An arginine stood out on the surface of the target, the co-chaperone DjlA N-terminal domain-containing protein from Flavobacteriales. Flanked by lysines along its helix, it marked a positively charged edge beside the hydrophobic patch where an 88-residue minibinder lay. All structures and outcomes described here were computed, and none was measured in the laboratory.

Target sequence: MSHADAFLGGDHAKAKSHIRNLIRIANADGNMDEKEYKLLIRIARKFELSEEDVKDVMEHIDSYTFSPPANKEDRNLQLYNLGRMVMADGVQDDAEISKINRFAIGLGYSSGYASELVEKVISMINEGFASDDAIDAIQQFVDSKS

Starting binder: QEEEEEDDDEELEEELEELEELMEVAQRLMEKAYREMVERLPEVIAEGGENSEAYREYMAYMATFFILWEELQDLKEEYEEVKEKLEQ

Modelled complex:
């Protein structure tokens, strides 16, 4: 019964689409060097994919397209994810705060509260909020400013 | 006996060099993913609410960035472990 889901694209199909995305960025110049390939294989092993699986994805690159999560359009989700990406370097400094603030302005949040919103976003990232909780908290904050 | 110790240290030093190269590759690919993601952001904002090609590419590069970041953390941990062995 549970094996019927493998036909519809289970964890292995999702893993192959991630490997496909890695291949596309590593092979952007048309050639993947030896160190890029080694890194790709290291990552594939963590997805339980063999080197043979990776080569199959490379040969059939258009067969493993990525499907993003269904609830994609919320600007609160975009702000949270962009903040997480900026902070992934691990150092919270004025340059990182400024980048997240510019993302907030670009996403349409008011400049009148953007700095305070960014502080809340950073706090939620450091506390490890699930995305759904962060989205709700951002909306509650924005609603409080009207 | 001394030759065996020098071979072990040389093997560890080669491992450190390989780990450094892999970390540099991960960082370079993360930068590429970041640039590709940010480049598409204006289209994603303008198309709001639609499941567009720009949104799919944006989310693909974002996921790629975080996968690479996680691998970079693992590489850093491995680097420190090998470095400690060499310094003993």
């Amino acid at each position: 019964m549970s094996h019927a889901d493998a036909f519809l694209g289970g964890d292995h199909a999702k893993a192959k689409s991630h490997i496909r995305n890695l291949i596309r960025i590593a092979n952007a110049d048309g050639n993947m060097d030896e160190k890029e390939y080694k890194l790709l294989i290291r990552i594939a092993r963590k997805f339980e994919l063999s080197e043979e699986d990776v080569k199959d994805v490379m040969e059939h690159i258009d067969s493993y397209t990525f499907s993003p999560p269904a609830n994609k359009e919320d600007r609160n989700l975009q702000l949270y994810n962009l903040g997480r990406m900026v902070m992934a370097d691990g150092v919270q400094d004025d340059a990182e705060i400024s980048k997240i603030n510019r993302f907030a302005i670009g996403l349409g949040y008011s400049s009148g509260y953007a700095s305070e919103l960014v502080e809340k976003v950073i706090s939620m990232i450091n506390e490890g909020f699930a995305s759904d909780d962060a989205i709700d908290a951002i909306q509650q904050f924005v609603d409080s400013k009207s | 006996q001394e030759e065996e110790e020098e071979d072990d240290d040389e093997e560890l030093e080669e491992e450190l060099e390989e780990l450094e190269e892999l970390m540099e590759v991960a960082q370079r690919l993360m930068e590429k993913a970041y640039r590709e993601m940010v480049e598409r952001l204006p289209e994603v904002i303008a198309e709001g609410g639609e499941n567009s090609e720009a949104y799919r590419e944006y989310m693909a590069y974002m996921a790629t960035f975080f996968i690479l970041w996680e691998e970079l953390q693992d590489l850093k941990e491995e680097y420190e472990e090998v470095k400690e062995k060499l310094e003993q």

That arginine, R42, formed salt bridges with binder E71 and E78. The binder's first helix ran past target K35, E36 and L39, while its second covered target L22, I25 and I43 and reached M85.

## Candidate 1: Y58T+T64Y

With Y58T+T64Y, predicted binding deteriorated versus the starting design. Both sites lay in the binder's second helix. T64 had touched only target L22, whereas tyrosine also reached I25 and hydrogen-bonded to H18 and N21. However, T58 gave up the old ring's packing against target Q78 and L82, and neighbouring residues lost target P68 and R24. These losses may have outweighed the new bonds, and the pair was dropped.

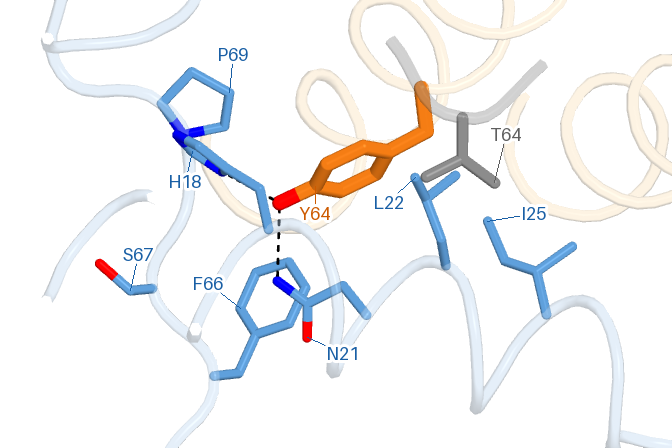
T64Y, with the old side chain in gray, the new one in orange, and target residues including H18, N21, L22 and I25 in blue. Dashes in these pictures mark polar contacts in a single prediction; a bond that most other predictions lack is treated as absent in the text.

## Candidate 2: E39A+N51G

The binder with E39A+N51G was predicted to match the best design so far. Position 39 in its first helix and position 51 in the loop had no lasting contact with the target before or after, which probably explained the indifference. Neither mutation was kept.

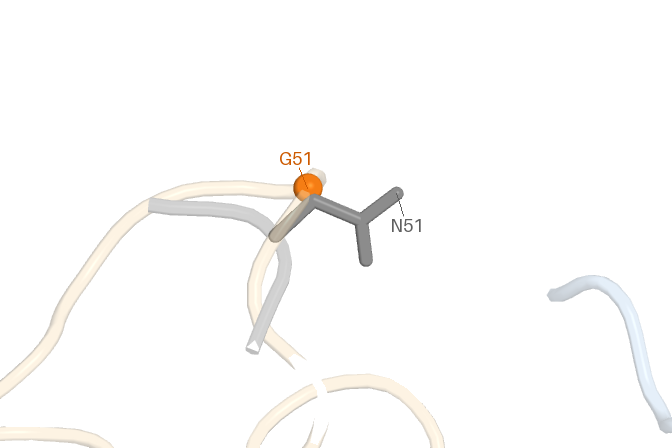
N51G, with the old binder laid onto the new pose and no target residue near enough to draw.

## Candidate 3: E18Q+D74L

Following E18Q+D74L, the target was expected to be bound about as well as before. In the first helix, Q18 lost the salt bridge to target K38. In the second, L74 traded a salt bridge with target K46 for packing against the same lysine. Salt bridges often contribute little where water competes for the charges, which may have applied here. The pair was set aside.

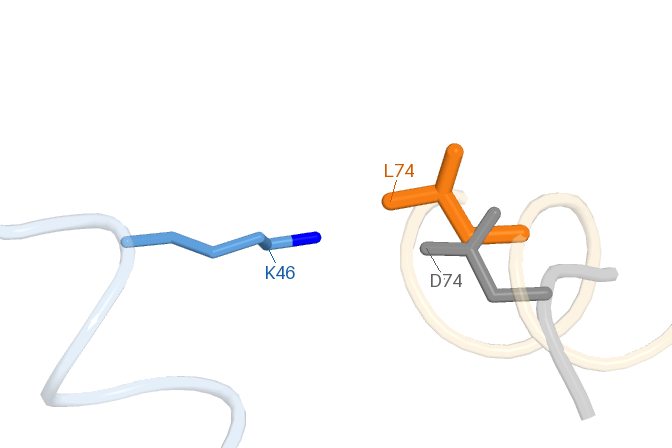
D74L beside target K46.

## Candidate 4: A63M+F66S

The A63M+F66S variant was modelled as likely on par with the best design so far. In the second helix, A63 had only grazed target H18 and F66; methionine settled against both and reached P69 and Q78. Binder position 66 meanwhile exchanged aromatic packing against target R84 and M85 for a hydrogen bond to N81. A gain and a loss may have cancelled, and neither mutation was retained.

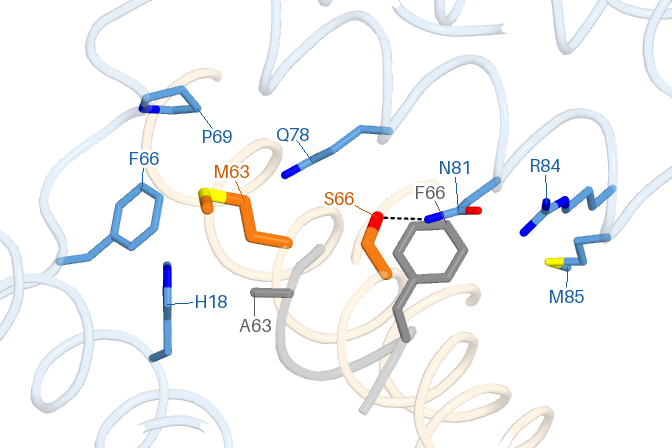
F66S and A63M among target H18, F66, P69, Q78, N81, R84 and M85.

## Candidate 5: V25Y+F66W

With V25Y+F66W, computed binding held steady. Y25 in the first helix kept target E36 and L39 but let go of K35. The broader ring of W66 retained target R84 and M85 and added F7 and A88. Reaching more of the target brought no net benefit in this pairing, so the starting design stayed.

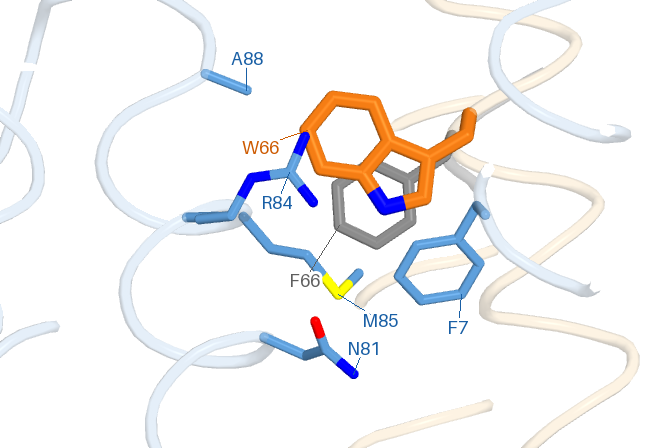
F66W with target F7, N81, R84, M85 and A88.

## Candidate 6: K32R+M62L

The binder with K32R+M62L was predicted to equal the best design so far. K32 in the first helix had simply rested against target I25. Arginine, with its fan of hydrogen-bond donors, also engaged the target backbone at I25 and A26 and paired with E36. In the second helix, position 62 moved from target N81 to L107. The contacts did not explain why the richer network yielded nothing overall, and the pair was not kept.

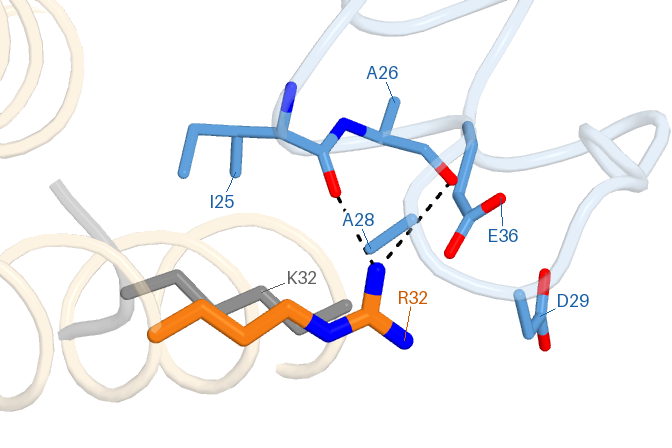
K32R near target I25, A26, A28, D29 and E36.

## Candidate 7: L22I+E71D

After L22I+E71D, the target was expected to be held about as tightly as by the best design so far. Binder I22 in the first helix kept target L39 but lost K38. The shorter D71 in the second helix no longer reached target L39, yet preserved the salt bridges to R42 and K46, suggesting that charge mattered more than length there. Neither mutation went forward.

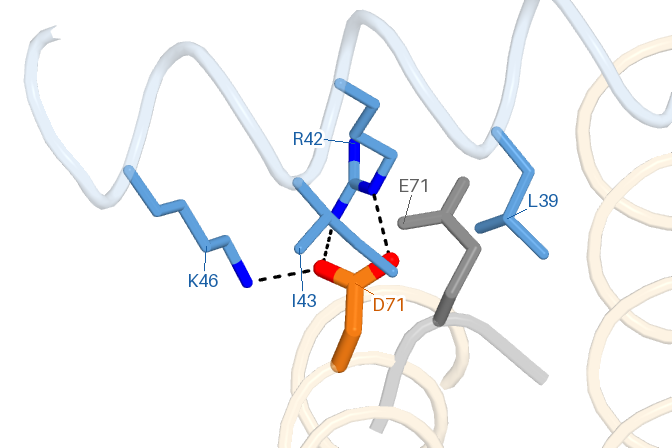
E71D facing target L39, R42, I43 and K46.

## Candidate 8: V25F+K32R

For V25F+K32R, the predicted outcome was a binder roughly level with the best design so far. Like tyrosine earlier, F25 lay against target E36 and L39 and lost K35. R32 again hydrogen-bonded to the backbone of target I25, this time touching A28 and pairing with D29. The added polar contacts gave no clear advantage, and the design was left unchanged.

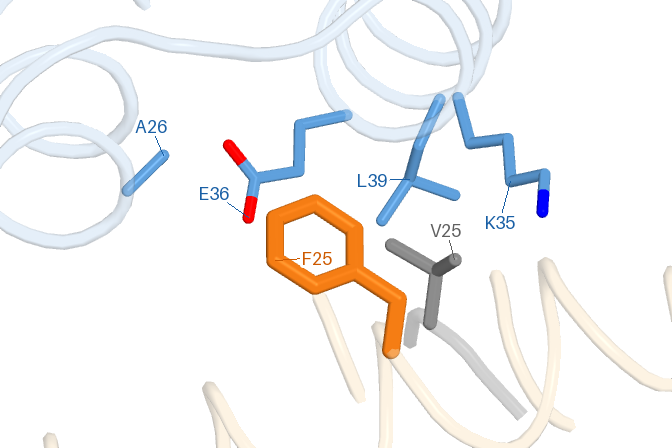
V25F with target A26, K35, E36 and L39.

## Candidate 9: Y55S+Y58S

With Y55S+Y58S, modelled binding stayed about the same. Removing these second-helix rings cost the packing of Y55 against target P68 and of Y58 against Q78 and L82. The binder shifted, bringing S58 to target G106 and moving binder Y34 and M37 from target M85 to F103. This resettling may have compensated, but the serines were not adopted.

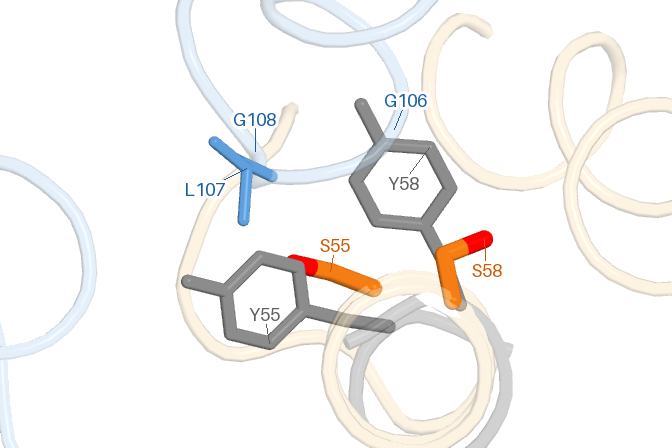
Y55S and Y58S near target G106, L107 and G108, with the old binder laid onto the new pose.

## Candidate 10: T64M+F66D

The binder with T64M+F66D was predicted to underperform the best design so far. M64 extended from target L22 to N21 and I25, while D66 left target R84 and M85 for a hydrogen bond to N81. The pose shifted, and binder E57 lost its salt bridge to target R24. Either a charge in a formerly aromatic site or extra bulk at position 64 could have been responsible. Both were discarded.

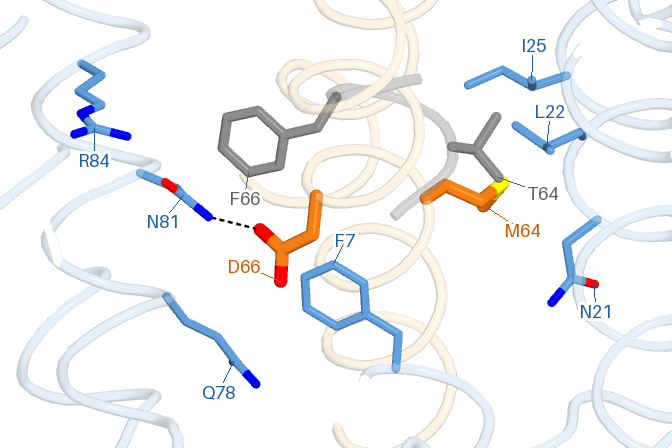
F66D and T64M among target F7, N21, L22, I25, Q78, N81 and R84.

## Candidate 11: A60V+L75F

Following A60V+L75F, the target was expected to be bound less well than by the best design so far. Both second-helix residues gained reach: V60 added target N21 to F66, and F75 added target L39 to R42. Elsewhere, salt bridges to target K38 and R24 disappeared, along with packing against P68. The larger side chains may have disturbed the overall fit, and the pair was rejected.

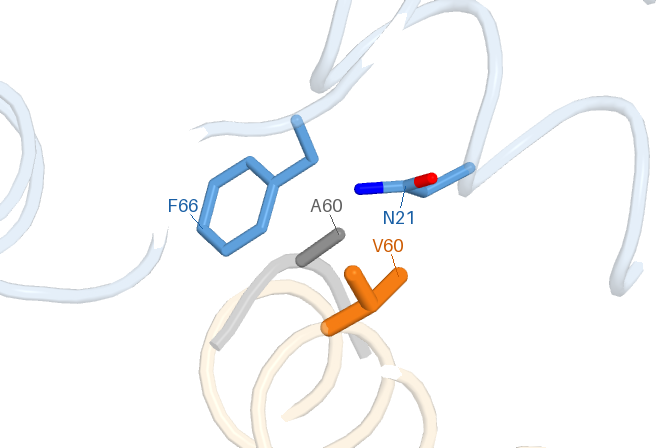
A60V beside target N21 and F66.

## Candidate 12: Y34T+I45S

The Y34T+I45S variant was computed to be about as tight as the best design so far. In the first helix, T34 still touched target M85, and S45 replaced packing against target G106 with a hydrogen bond to its backbone. Small polar residues thus seemed tolerated at both positions, though neither was carried forward.

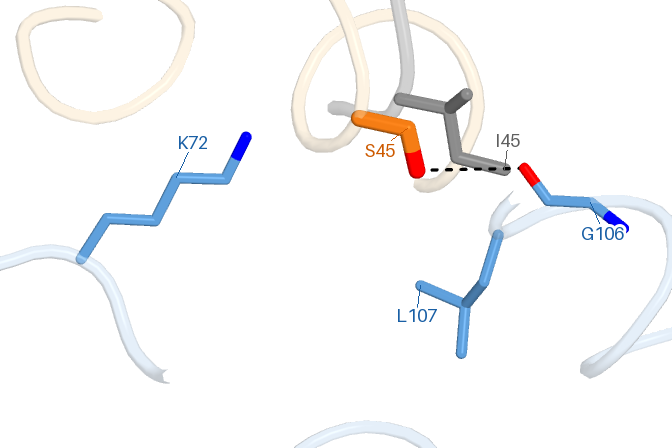
I45S near target K72, G106 and L107.

## Candidate 13: E21D+Y58T

With E21D+Y58T, predicted binding was essentially unchanged. D21 in the first helix preserved the salt bridge to target K35, while position 58 moved from target Q78 and L82 to G106. Because Y58T was tolerated here, the first candidate's setback more plausibly came from T64Y or from that combination. The starting design remained in place.

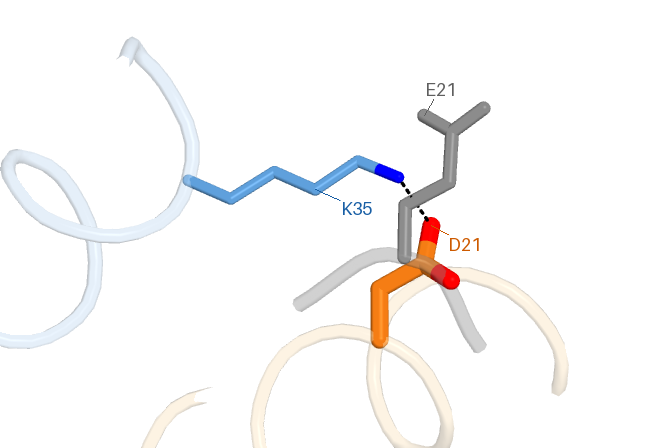
E21D beside target K35.

## Candidate 14: A60K+E70F

The binder with A60K+E70F was predicted to outbind the best design so far. E70 in the second helix had lacked a stable partner, but phenylalanine lay against target D5, A6, N81 and R84. Position 60 switched from target F66 to N21, binder A26 met target L39, and binder Y34 and M37 moved from target M85 to F103. A ring covering unused surface was a plausible cause, although its effect was not separated from that of the lysine. Both mutations were carried forward.

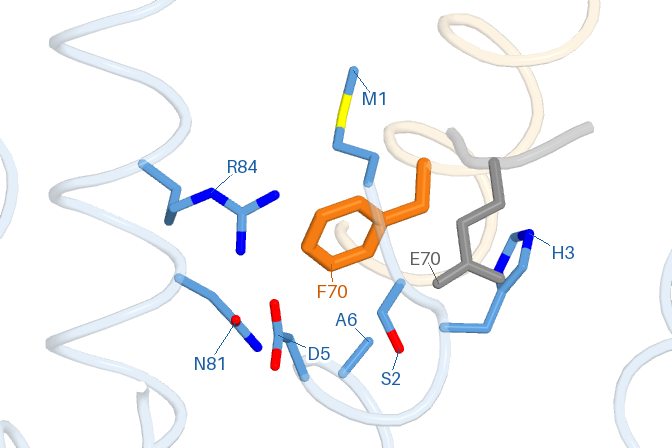
E70F with target M1, S2, H3, D5, A6, N81 and R84.

## Candidate 15: A26P+E71R

After A26P+E71R, the target was expected to be bound far more weakly than by the A60K+E70F design. No reliable arrangement of the complex emerged, so only the old contacts offered clues. Binder A26 had touched target L39 from within the first helix, where proline would disrupt backbone hydrogen bonding. E71 had paired with target R42 and K46, which would tend to repel arginine. Either change might have sufficed, and both were dropped.

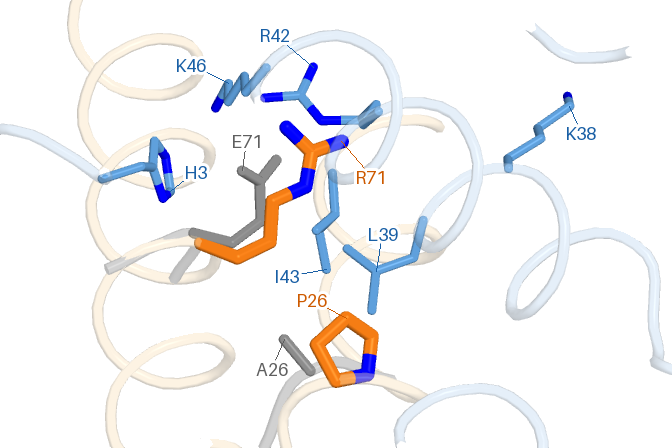
E71R and A26P, laid onto the earlier design's pose, with target H3, K38, L39, R42, I43 and K46.

## Candidate 16: K32R+Y58F

The K32R+Y58F variant was modelled as likely tighter than the best design so far. R32 kept the lysine's contact with target I25, adding backbone hydrogen bonds to I25 and A26 and salt bridges to D29 and E36. Y58 had been hydrogen-bonded to the backbone of target F103; without the hydroxyl, F58 packed against that residue while retaining G106 and L107. Earlier pairs containing K32R had been neutral, so the gain may have depended on Y58F, the new background or their combination with arginine. Both mutations were kept.

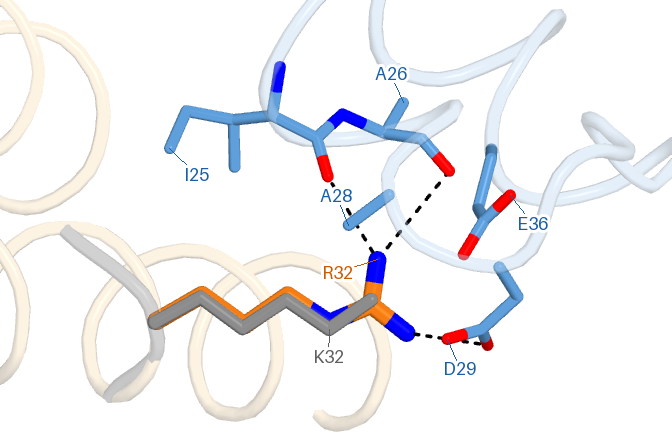
K32R with target I25, A26, A28, D29 and E36.

## The resulting design

The best design overall carried K32R+Y58F+A60K+E70F. It was predicted to bind far better than the start, with a confidently modelled interface.

Final binder: QEEEEEDDDEELEEELEELEELMEVAQRLMERAYREMVERLPEVIAEGGENSEAYREFMKYMATFFILWFELQDLKEEYEEVKEKLEQ

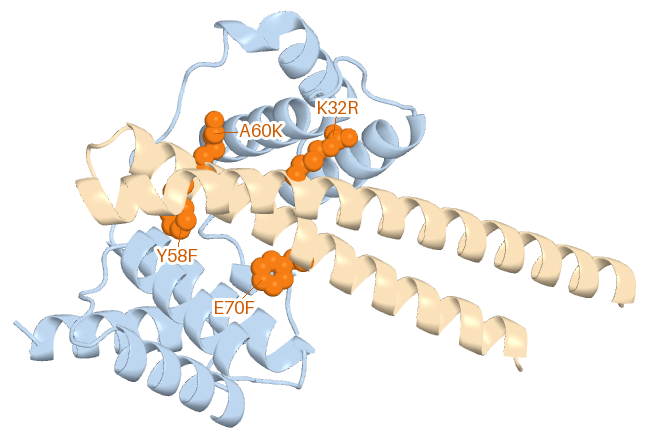
The whole final complex, with the target in pale blue, the binder in pale orange and the side chains that differ from the start as orange spheres.

## What this target wanted

The predictions favored a hydrophobic centre bordered by complementary charges. Binder Y61, T64, I67 and L68 covered the patch around target L22, I25 and I43, while binder F65, F66 and W69 surrounded target M85. Binder Y34, M37, L41 and M62 gathered around target F103. The favored additions came in pairs: phenylalanine at 70 with lysine at 60, then phenylalanine at 58 with arginine at 32, the latter facing target D29 and E36. Opposite target R42 and K46, either acidic residue suited binder position 71, whereas the salt bridges from positions 18 and 74 appeared dispensable.

The predictions most strongly disfavored proline at binder position 26 combined with a positive charge at 71. They also disfavored both pairs that enlarged T64, one of which put aspartate at 66, and valine at 60 combined with phenylalanine at 75. Those bulkier residues all gained local contacts while others vanished elsewhere, so a new side chain was best judged by the fit of the whole interface.